Client: This site on the delta subunit of DNA polymerase III, from Pseudomonadota, mixes small and greasy side chains with charged ones, across helices and adjoining loops. How does a binder cover the nonpolar surface while satisfying the charges beside it?

The target is: MNIPAERLPDQLARGLAALYVVVGDEPLAAQEAADAIRAAARAAGHSERNVFTVQGRYNWQGIFASGDNLSLFAERRLTEIRIPSGKPGVDGAKALETYAAKLPADTLTLISLPGVDWKAQQSRWFAALAKTGVVVEAKPIDRTALPGWIERRLAKQGLHAERAALERLADQVEGNLLAAQQEIDKLALLLPPGNVTLADVEHAVVDVSRLEADALADALYAGDAARFAQIVADLKDSGEAVPAILWQVSSAVQLLLRLKSAVAQGDSLPGVMRTLWGRDKQRAPQIERALKRLSLPRVESALADLALTDRQAKGLERVGDPWDTLLRVGMTLAEPASNGKR

The starting minibinder, 92 residues long, is: SYLVDKLIERFEQFETALSNFLRAVGKGDKAGIERATDEVNEKKFNVEDVLMEIWESPDFTDAELATIDFIEDELRFLYNAHARLVDELRRQ

A model of the two together, with the target as the first chain:
């Protein structure tokens, strides 16, 4: 059964299938679909996770043999099979056909195929998966549909944008749904609930200039704690609010987490670098150097600092100045030895 | 336990000292950087003193041991990063 990603919530509410296959090249829709399936699996008691990322020549027999041992403990499982290229190979095609014919008991399977093309979708192994499972299609949105998409997501945040504001946002992101979602989240952070005018969008976009945002990201990726501290001090002295800076810093660190996590789970560094888009693609050399320098625990520590900063800014923490915690993020990601770190 | 609560308090004081140091760096306040460096060193020693008391004591839960290990690793990393930055700033 094939459904568009926007219909997945209704399908999950009607009942959890044993197999989900996420296809398509729209990264936000694919990410949201996978997250929704994971959340539904956890809610249904699939508390044990196994994640397998297929790259190059892969031992498909090892995957299924290991899963058999874990199923002997009678725990409900979520098994994720990630095939970034969309090409399982000859052995993988046979393994997937066999797997689809006899799905494991008490297991929800999530297969991610971001690179699958039309030819591969005509294959026997894909047909076997599609016959047994729910195929979720993560497709791009036409530019003409983008203002409506933005309007619906803003409304979920209590924001009601005028047409001119919606068209301005749509022009800014040019069909990149991840960028569009980032702009929506920023507006929801900076603006009170209610009407959103064109002026509101234009003022929110320039609260931290693109030059200042680039300088913050460059300093973080370089591990330059002194430069980061200088930029933060300058922004504070100019009257900027913590949430605006926090948004820029969080976006940079969350990108590192996604890429670092993907590499830790078996993706190649060149492979994850090819997923970069827009300004991040132009910054790819700096991002690559940061990925090689930093371990996953360091990136996780920086995210913890940012979460604390946010709680302090909202008055949810008794102690601490959010500016001081934000400054420490630069030190948490500072230049140490890059050798031996993951 | 009393020692782990003390450790957490001393580590928070170290983090505060580190933020004061970074604030001085951001302002380019060279005298402030040197004073804040002295405070970072003092608070680092205060954390290490509690870690020594913990090392000499038995009977921590698994959760307490995880907290101790986390603070020890964070202190080591942050202090080494601070020391390198101080060396770099002094060469300028």
């Amino acid at each position: 059964m094939n459904i568009p990603a926007e219909r997945l919530p209704d399908q999950l509410a009607r009942g959890l299938a044993a197999l989900y296959v996420v296809v398509g090249d729209e990264p936000l829709a694919a990410q949201e679909a996978a997250d929704a399936i994971r959340a539904a699996a956890r809610a249904a008691g699939h508390s044990e996770r196994n994640v397998f990322t297929v790259q190059g020549r892969y031992n498909w027999q090892g995957i299924f043999a290991s899963g058999d041992n874990l199923s002997l403990f009678a725990e409900r499982r979520l098994t994720e099979i990630r095939i970034p290229s969309g090409k399982p190979g000859v052995d993988g095609a046979k393994a997937l056909e066999t797997y689809a014919a006899k799905l494991p008991a008490d297991t929800l399977t999530l297969i991610s195929l971001p690179g699958v093309d039309w030819k591969a979708q005509q294959s026997r192994w894909f047909a076997a998966l599609a016959k047994t499972g729910v195929v979720v299609e993560a497709k791009p949105i036409d530019r003409t549909a983008l203002p409506g998409w933005i309007e619906r997501r803003l409304a979920k945040q209590g924001l009601h944008a005028e047409r001119a504001a919606l068209e301005r946002l749509a022009d800014q992101v040019e069909g990149n749904l991840l960028a569009a979602q980032q702009e929506i989240d920023k507006l929801a952070l900076l603006l009170p609930p209610g009407n959103v005018t064109l002026a509101d969008v234009e003022h929110a976009v320039v609260d931290v200039s693109r030059l200042e945002a680039d300088a913050l990201a460059d300093a973080l990726y370089a591990g330059d704690a002194a430069r980061f501290a200088q930029i933060v001090a300058d922004l504070k002295d100019s009257g900027e609010a913590v949430p605006a800076i926090l948004w820029q810093v969080s976006s940079a660190v969350q990108l590192l987490l996604r890429l670092k996590s993907a590499v830790a789970q078996g993706d190649s560094l060149p492979g994850v670098m090819r997923t970069l888009w827009g300004r991040d693609k132009q910054r790819a050399p700096q991002i690559e150097r940061a990925l090689k320098r930093l371990s996953l625990p360091r990136v996780e520590s920086a995210l913890a600092d940012l979460a604390l900063t946010d709680r302090q800014a909202k008055g949810l923490e008794r102690v601490g100045d959010p500016w001081d915690t934000l400054l420490r993020v630069g030190m948490t990601l500072a230049e140490p030895a890059s050798n031996g770190k993951r | 336990s009393y020692l782990v609560d003390k450790l957490i308090e001393r580590f928070e004081q170290f983090e505060t000292a580190l933020s004061n140091f970074l604030r001085a760096v951001g302002k380019g306040d060279k005298a402030g950087i040197e004073r804040a460096t002295d405070e970072v060193n003092e608070k680092k020693f205060n954390v290490e003193d509690v870690l020594m008391e913990i090392w000499e004591s038995p009977d921590f839960t698994d959760a307490e041991l995880a907290t101790i290990d986390f603070i020890e690793d964070e202190l080591r990393f942050l202090y080494n990063a601070h020391a390198r930055l101080v060396d770099e700033l002094r060469r300028q």

Consultant: All structures and binding effects here are a model's presumably reasonable guesses, not measurements. Residues numbered above 200 are the target's, and every change is in the binder. On binder helix 1, Leu18 and Leu22 rest against target Met331, while Arg23 pairs with Asp324. On helix 3, Glu74 pairs with target Arg298, and Phe77 lies against Arg298 and Thr332.

Client: Is it correct to say that L18F+R84E outperforms the starting design?

Consultant: No, it is predicted to underperform badly. Leu18 originally touches target Met331, and Arg84 on helix 3 grazes Glu335 and Pro336. The mutant has no reliable pose. A bulkier ring might crowd Met331, or the new acid might repel Glu335, but neither change is isolated.

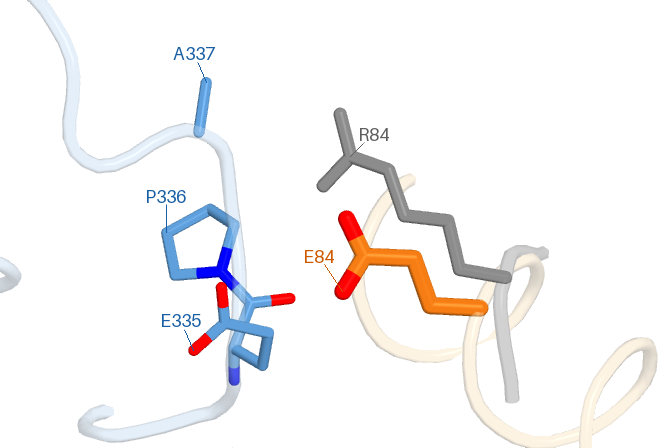
R84E beside target Glu335 and Pro336, with the old side chain gray, the new one orange and target residues blue. Throughout, dashed lines are the polar contacts of just the one model drawn; some don't hold up in repeat predictions, and the text doesn't count them.

Client: Where does R84N stand relative to the start?

Consultant: About level in predicted binding. Asparagine gives up the light touch on Glu335 and Pro336. Elsewhere, Ser19 loses its hydrogen bond to Asp324's backbone and Leu78 leaves Met331. These contacts seem to contribute little here, and the start is retained.

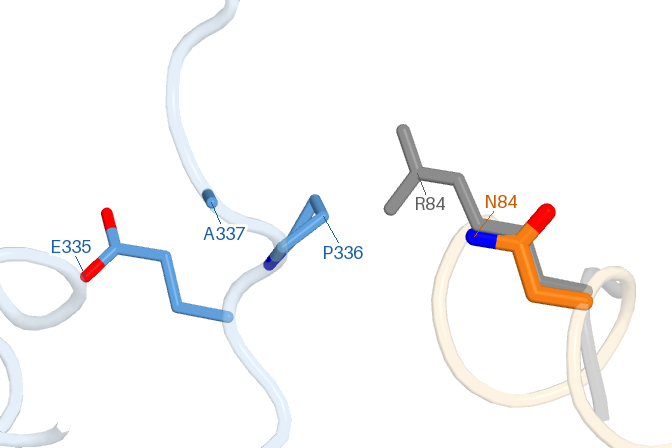
R84N near target Glu335, Pro336 and Ala337.

Client: Would V25L+A81S likely compromise the binder's hold?

Consultant: Unlikely; the predicted hold stays about the same. Leu25 on helix 1 meets target Ala226 as valine does, and Ser81 on helix 3 keeps alanine's contact with Met331. The same Ser19 and Leu78 contacts drop away. Both modest changes appear tolerated, but neither is kept.

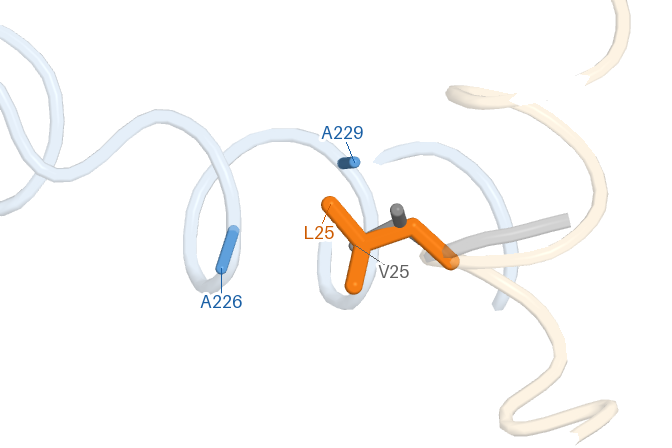
V25L beside target Ala226 and Ala229.

Client: Which better describes F77L+L85F, a stronger binder than the start or a weaker one?

Consultant: A far weaker one, by prediction. In the start, Phe77 covers target Arg298 and Thr332, while Leu85, also on helix 3, skims Ala225, Ala226 and Met331. The mutant cannot be placed with confidence, so its contacts cannot say whether losing one ring or adding another is responsible.

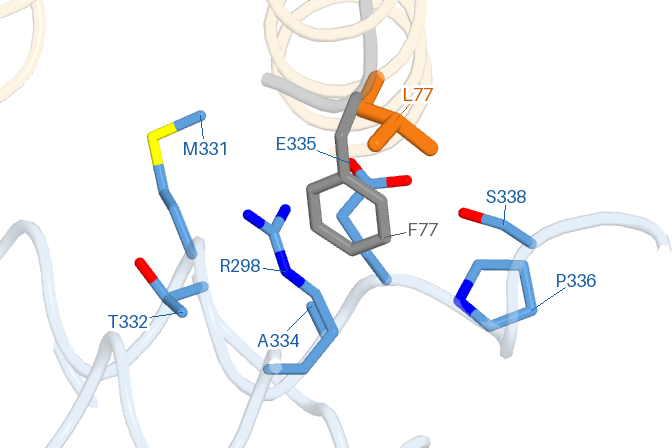
F77L among target Arg298, Met331 and Thr332.

Client: Does F77D+L85M outperform the start?

Consultant: No, it is predicted to underperform. Asp77 trades the ring's packing for a salt bridge to target Arg298, and Met85 settles more fully against Ala225, Ala226 and Met331. However, the binder shifts, losing Glu15's contact with Arg328 and Ser19's bond to the Asp324 backbone. The gains apparently fail to cover the losses.

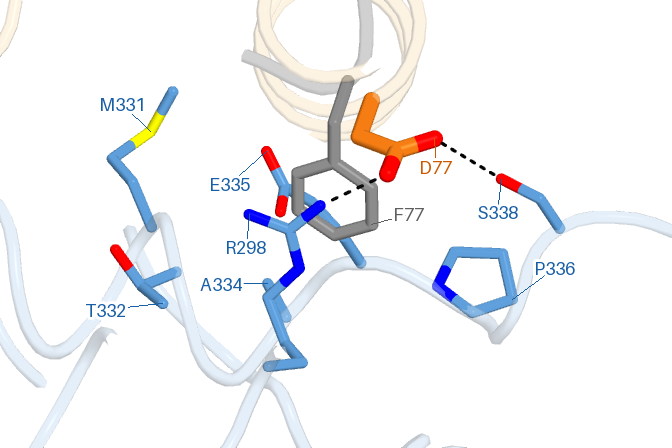
F77D beside target Arg298 and Thr332.

Client: Where does G26Y stand against the start?

Consultant: Far behind in the predictions. Gly26 on helix 1 just brushes target Ala229, Gln230 and Ala233, and with tyrosine no dependable pose emerges. Having no side chain, glycine lets helices approach closely, so there may be no room for a ring.

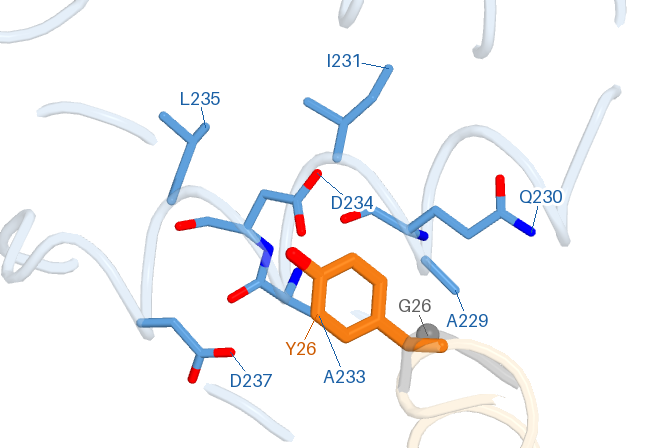
G26Y facing target Ala229, Gln230 and Ala233.

Client: Would L22W+R84I likely compromise the hold?

Consultant: Yes, the predicted loss is severe. Leu22 normally nestles against target Leu327, Arg328 and Met331, with Arg84 at the loop's edge. This mutant finds no convincing placement. Since position 84 tolerates asparagine, oversized tryptophan is the likelier culprit, though isoleucine is not cleared.

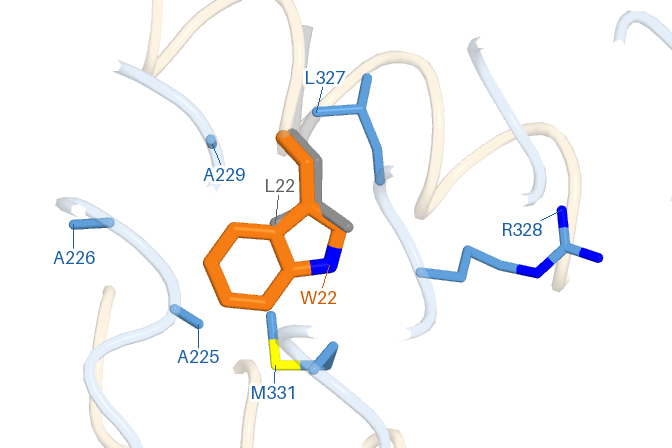
L22W among target Leu327, Arg328 and Met331.

Client: Is F77L alone a stronger binder than the start, or a weaker one?

Consultant: Much weaker, as modelled. With the ring gone from target Arg298 and Thr332, the pose becomes uncertain. Leucine is also greasy, so hydrophobicity alone seems insufficient; a flat ring may fit better along the arginine. This change could account for the F77L+L85F result by itself.

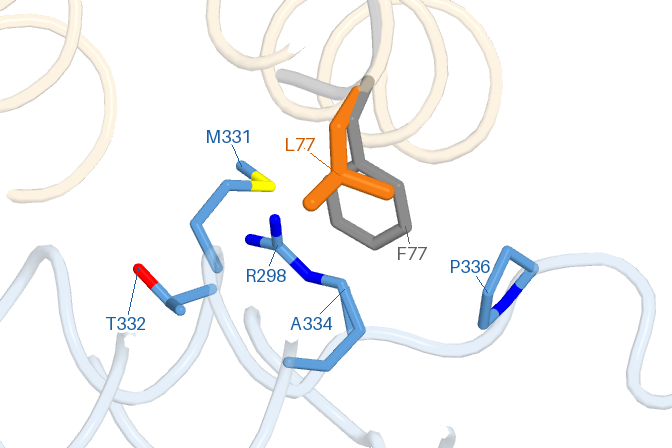
F77L near target Arg298, Thr332 and Ala334.

Client: Is it fair to say that E74S+F77I outperforms the start?

Consultant: No, it is expected to do far worse. The changes remove both the ring and Glu74, which forms a salt bridge with target Arg298 and a hydrogen bond with Ser301. No trustworthy pose remains, plausibly because Arg298 loses its charge partner and its cover together.

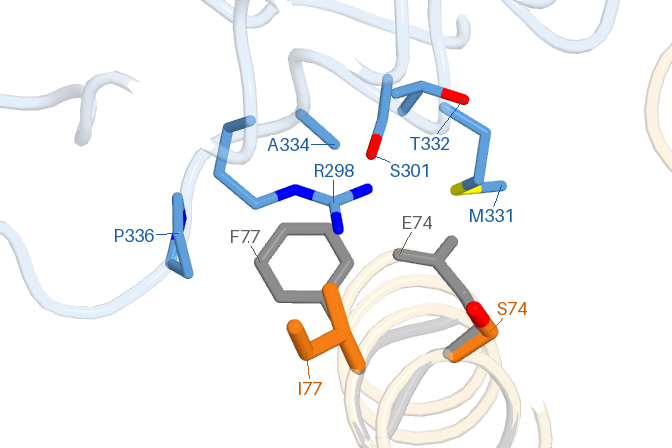
E74S+F77I beside target Arg298, Ser301 and Thr332.

Client: Where does S19Y+F77Y stand relative to the start?

Consultant: Ahead in predicted binding, making it the best design so far, and both changes carry forward. On helix 1, Tyr19 loses serine's bond to the target Asp324 backbone, but still touches that residue and hydrogen-bonds to Arg328, which it now lies against too. Tyr77 keeps the ring's contacts and adds hydrogen bonds to the backbone of Thr332 and Ala334. Glu74 gains a salt bridge to Arg328, while Glu15 loses its contact there. Tyrosine's combination of ring and hydroxyl seems to suit this mixed surface, though the credit cannot be divided.

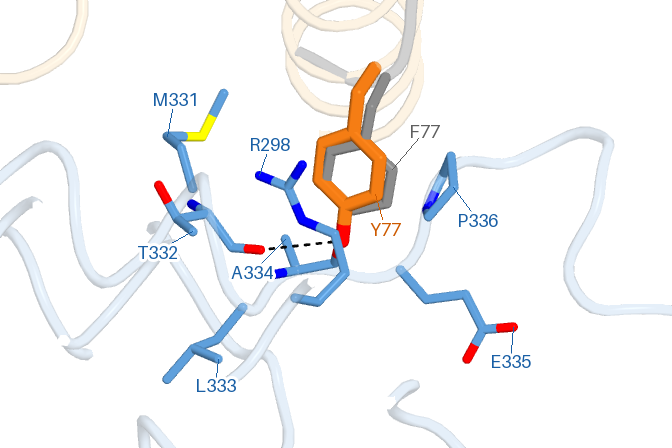
F77Y with target Arg298, Thr332 and Ala334.

Client: Would Y19R+L78W likely compromise that design's hold?

Consultant: Yes, the modelled hold suffers greatly. Beforehand, Tyr19 lies across target Asp324 and Arg328, and Leu78 on helix 3 only grazes Arg328 and Met331. Afterward, the binder has no clear placement. Arginine could repel Arg328, and tryptophan could crowd the interface.

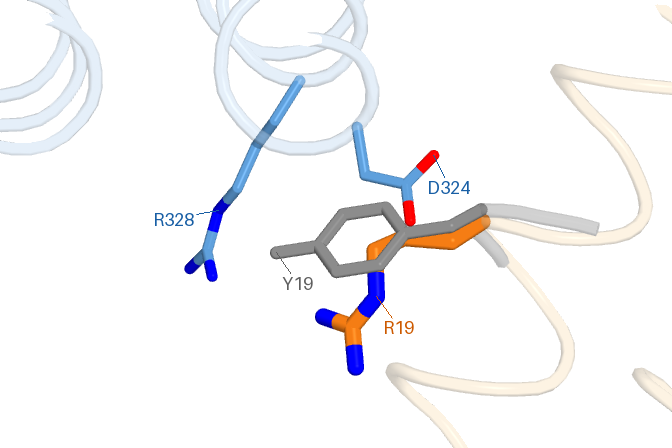
Y19R beside target Asp324 and Arg328.

Client: Which describes F70Y, stronger than the best design so far or weaker?

Consultant: Far stronger, by prediction, so it joins the other two tyrosines in the best design so far. Phe70 on helix 3 has no consistent target contact, and Tyr70 only just reaches Arg328. That slight touch does not explain so large a gain.

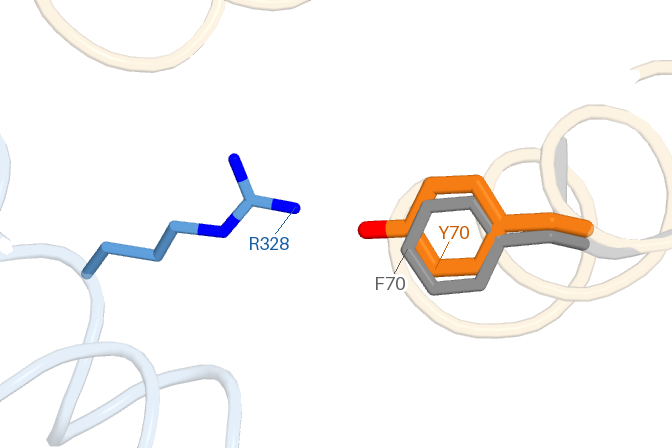
F70Y near target Arg328.

Client: Does E74S+Y77F outperform this three-tyrosine design?

Consultant: No, it is predicted to fall far short. In that design, Glu74 bridges target Arg298 and Arg328, while Tyr77 hydrogen-bonds to the backbone of Met331, Thr332, Ala334 and Glu335. Without the acid and the hydroxyl, no reliable pose appears. The ring alone seems insufficient here, though either loss could dominate.

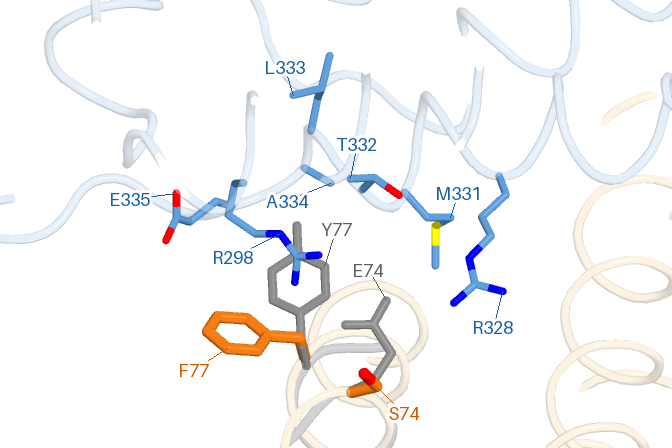
E74S+Y77F among target Arg298, Arg328 and Thr332.

Client: Where does Y77V stand against the best design so far?

Consultant: Behind it, as computed. Valine still touches target Arg298 and Glu335, but loses Thr332 and the backbone hydrogen bonds. Leu78 now meets Arg328, Ala81 meets Met331, and Arg84 swaps a bond to Ala334's backbone for a salt bridge with Glu335. These adjustments may cushion the loss. So might Tyr19 and Tyr70, which the F77L mutant lacks.

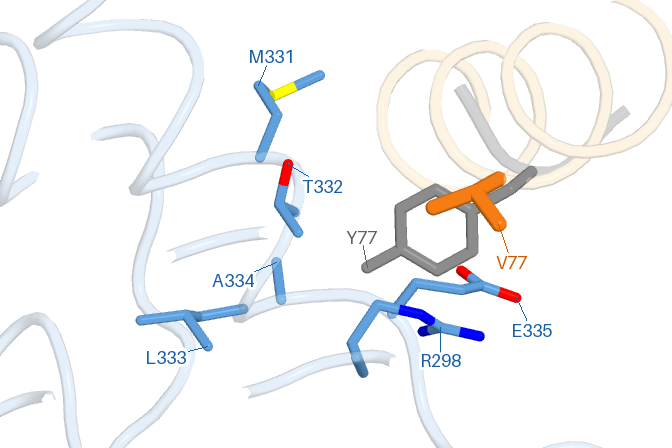
Y77V beside target Arg298, Thr332 and Glu335.

Client: Would K27L likely loosen the hold?

Consultant: Yes, drastically in the prediction. Lys27 on helix 1 makes only glancing contact with target Ala233, yet leucine leaves the binder without a credible pose. The contacts do not explain this sensitivity.

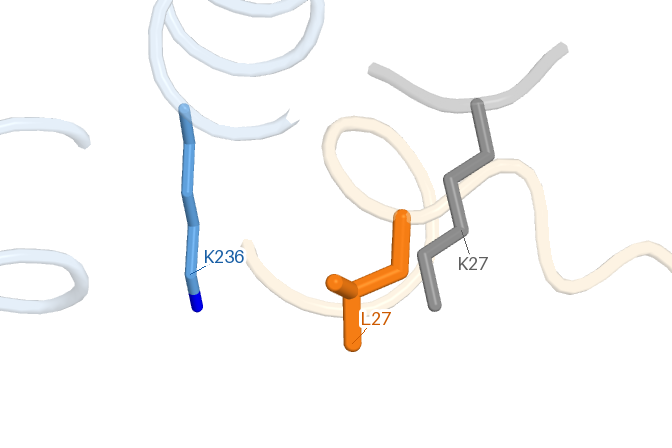
K27L near target Lys236.

Client: Is R23Y+V25M stronger or weaker than the best design so far?

Consultant: Far weaker in predicted binding, with no settled pose. Tyrosine cannot reproduce Arg23's salt bridge to target Asp324, and methionine adds length where Val25 meets Ala226. Leucine's earlier acceptance at position 25 points toward the lost charge pair, without proving it.

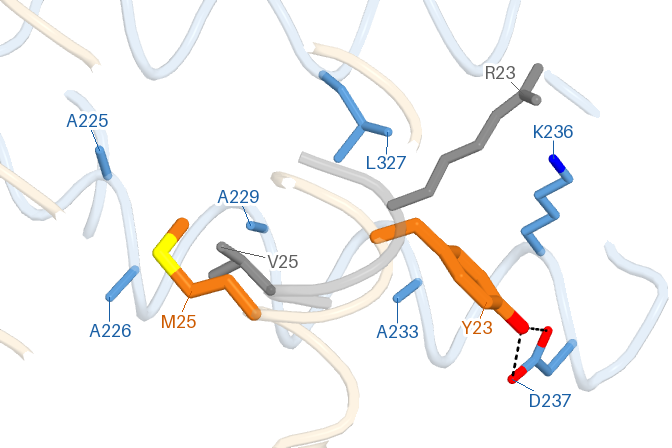
R23Y+V25M with target Ala226, Ala229 and Ala233.

Client: Is it correct that K27E+Y77R outperforms the best design so far?

Consultant: No, it is predicted to underperform by a wide margin, and its placement is unresolved. Glu27 reverses a charge near target Ala233, while Arg77 replaces the ring and its backbone bonds with a positive charge beside Arg298. Both positions are sensitive alone, so either could be responsible.

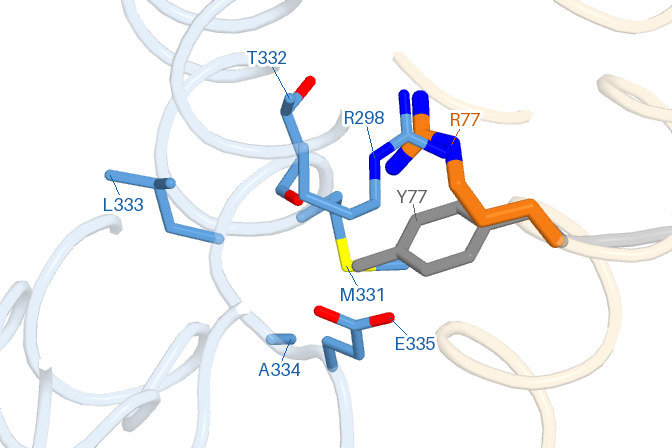
Y77R among target Arg298, Thr332 and Glu335.

Client: Which design comes out best overall?

Consultant: The one carrying S19Y+F70Y+F77Y, predicted to bind far better than the start, with a confidently modelled interface.

Its sequence is: SYLVDKLIERFEQFETALYNFLRAVGKGDKAGIERATDEVNEKKFNVEDVLMEIWESPDFTDAELATIDYIEDELRYLYNAHARLVDELRRQ

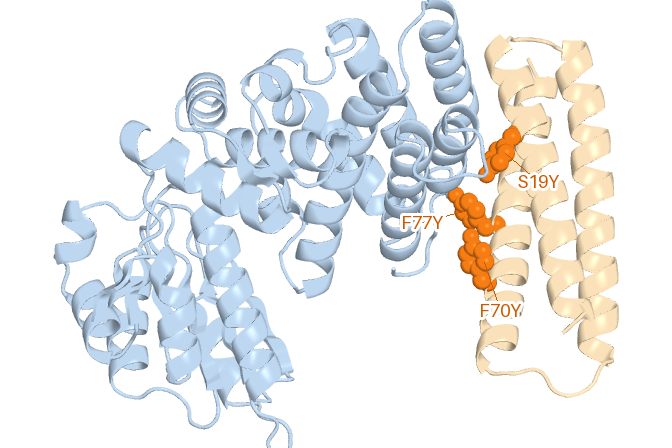
The final complex, with the target pale blue, the binder pale orange and side chains that differ from the start as orange spheres.

Client: What does this target want from a binder?

Consultant: The predictions favor moderately sized nonpolar side chains flanked by matched charges. Binder Leu22 covers target Leu327 and Met331, while Val25 and Leu85 meet Ala226. Around them, Arg23 pairs with Asp324, Glu15 with Arg328, and Glu74 with both Arg298 and Arg328, although no mutant isolates those pairs.

They also favor tyrosine at three positions. At 77, it offers a ring to Arg298 and Thr332 and a hydroxyl to the backbone where the target helix gives way to a loop. At 19, it spans Asp324 and Arg328. At 70, it brings a large predicted gain despite scant contact.

The predictions argue for keeping Gly26 and Lys27, and against aliphatic or charged replacements at 77. More tentatively, because the evidence comes from paired changes, they discourage bulky rings at 18, 22, 78 and 85, arginine at 19, and removing the charges at 23 and 74.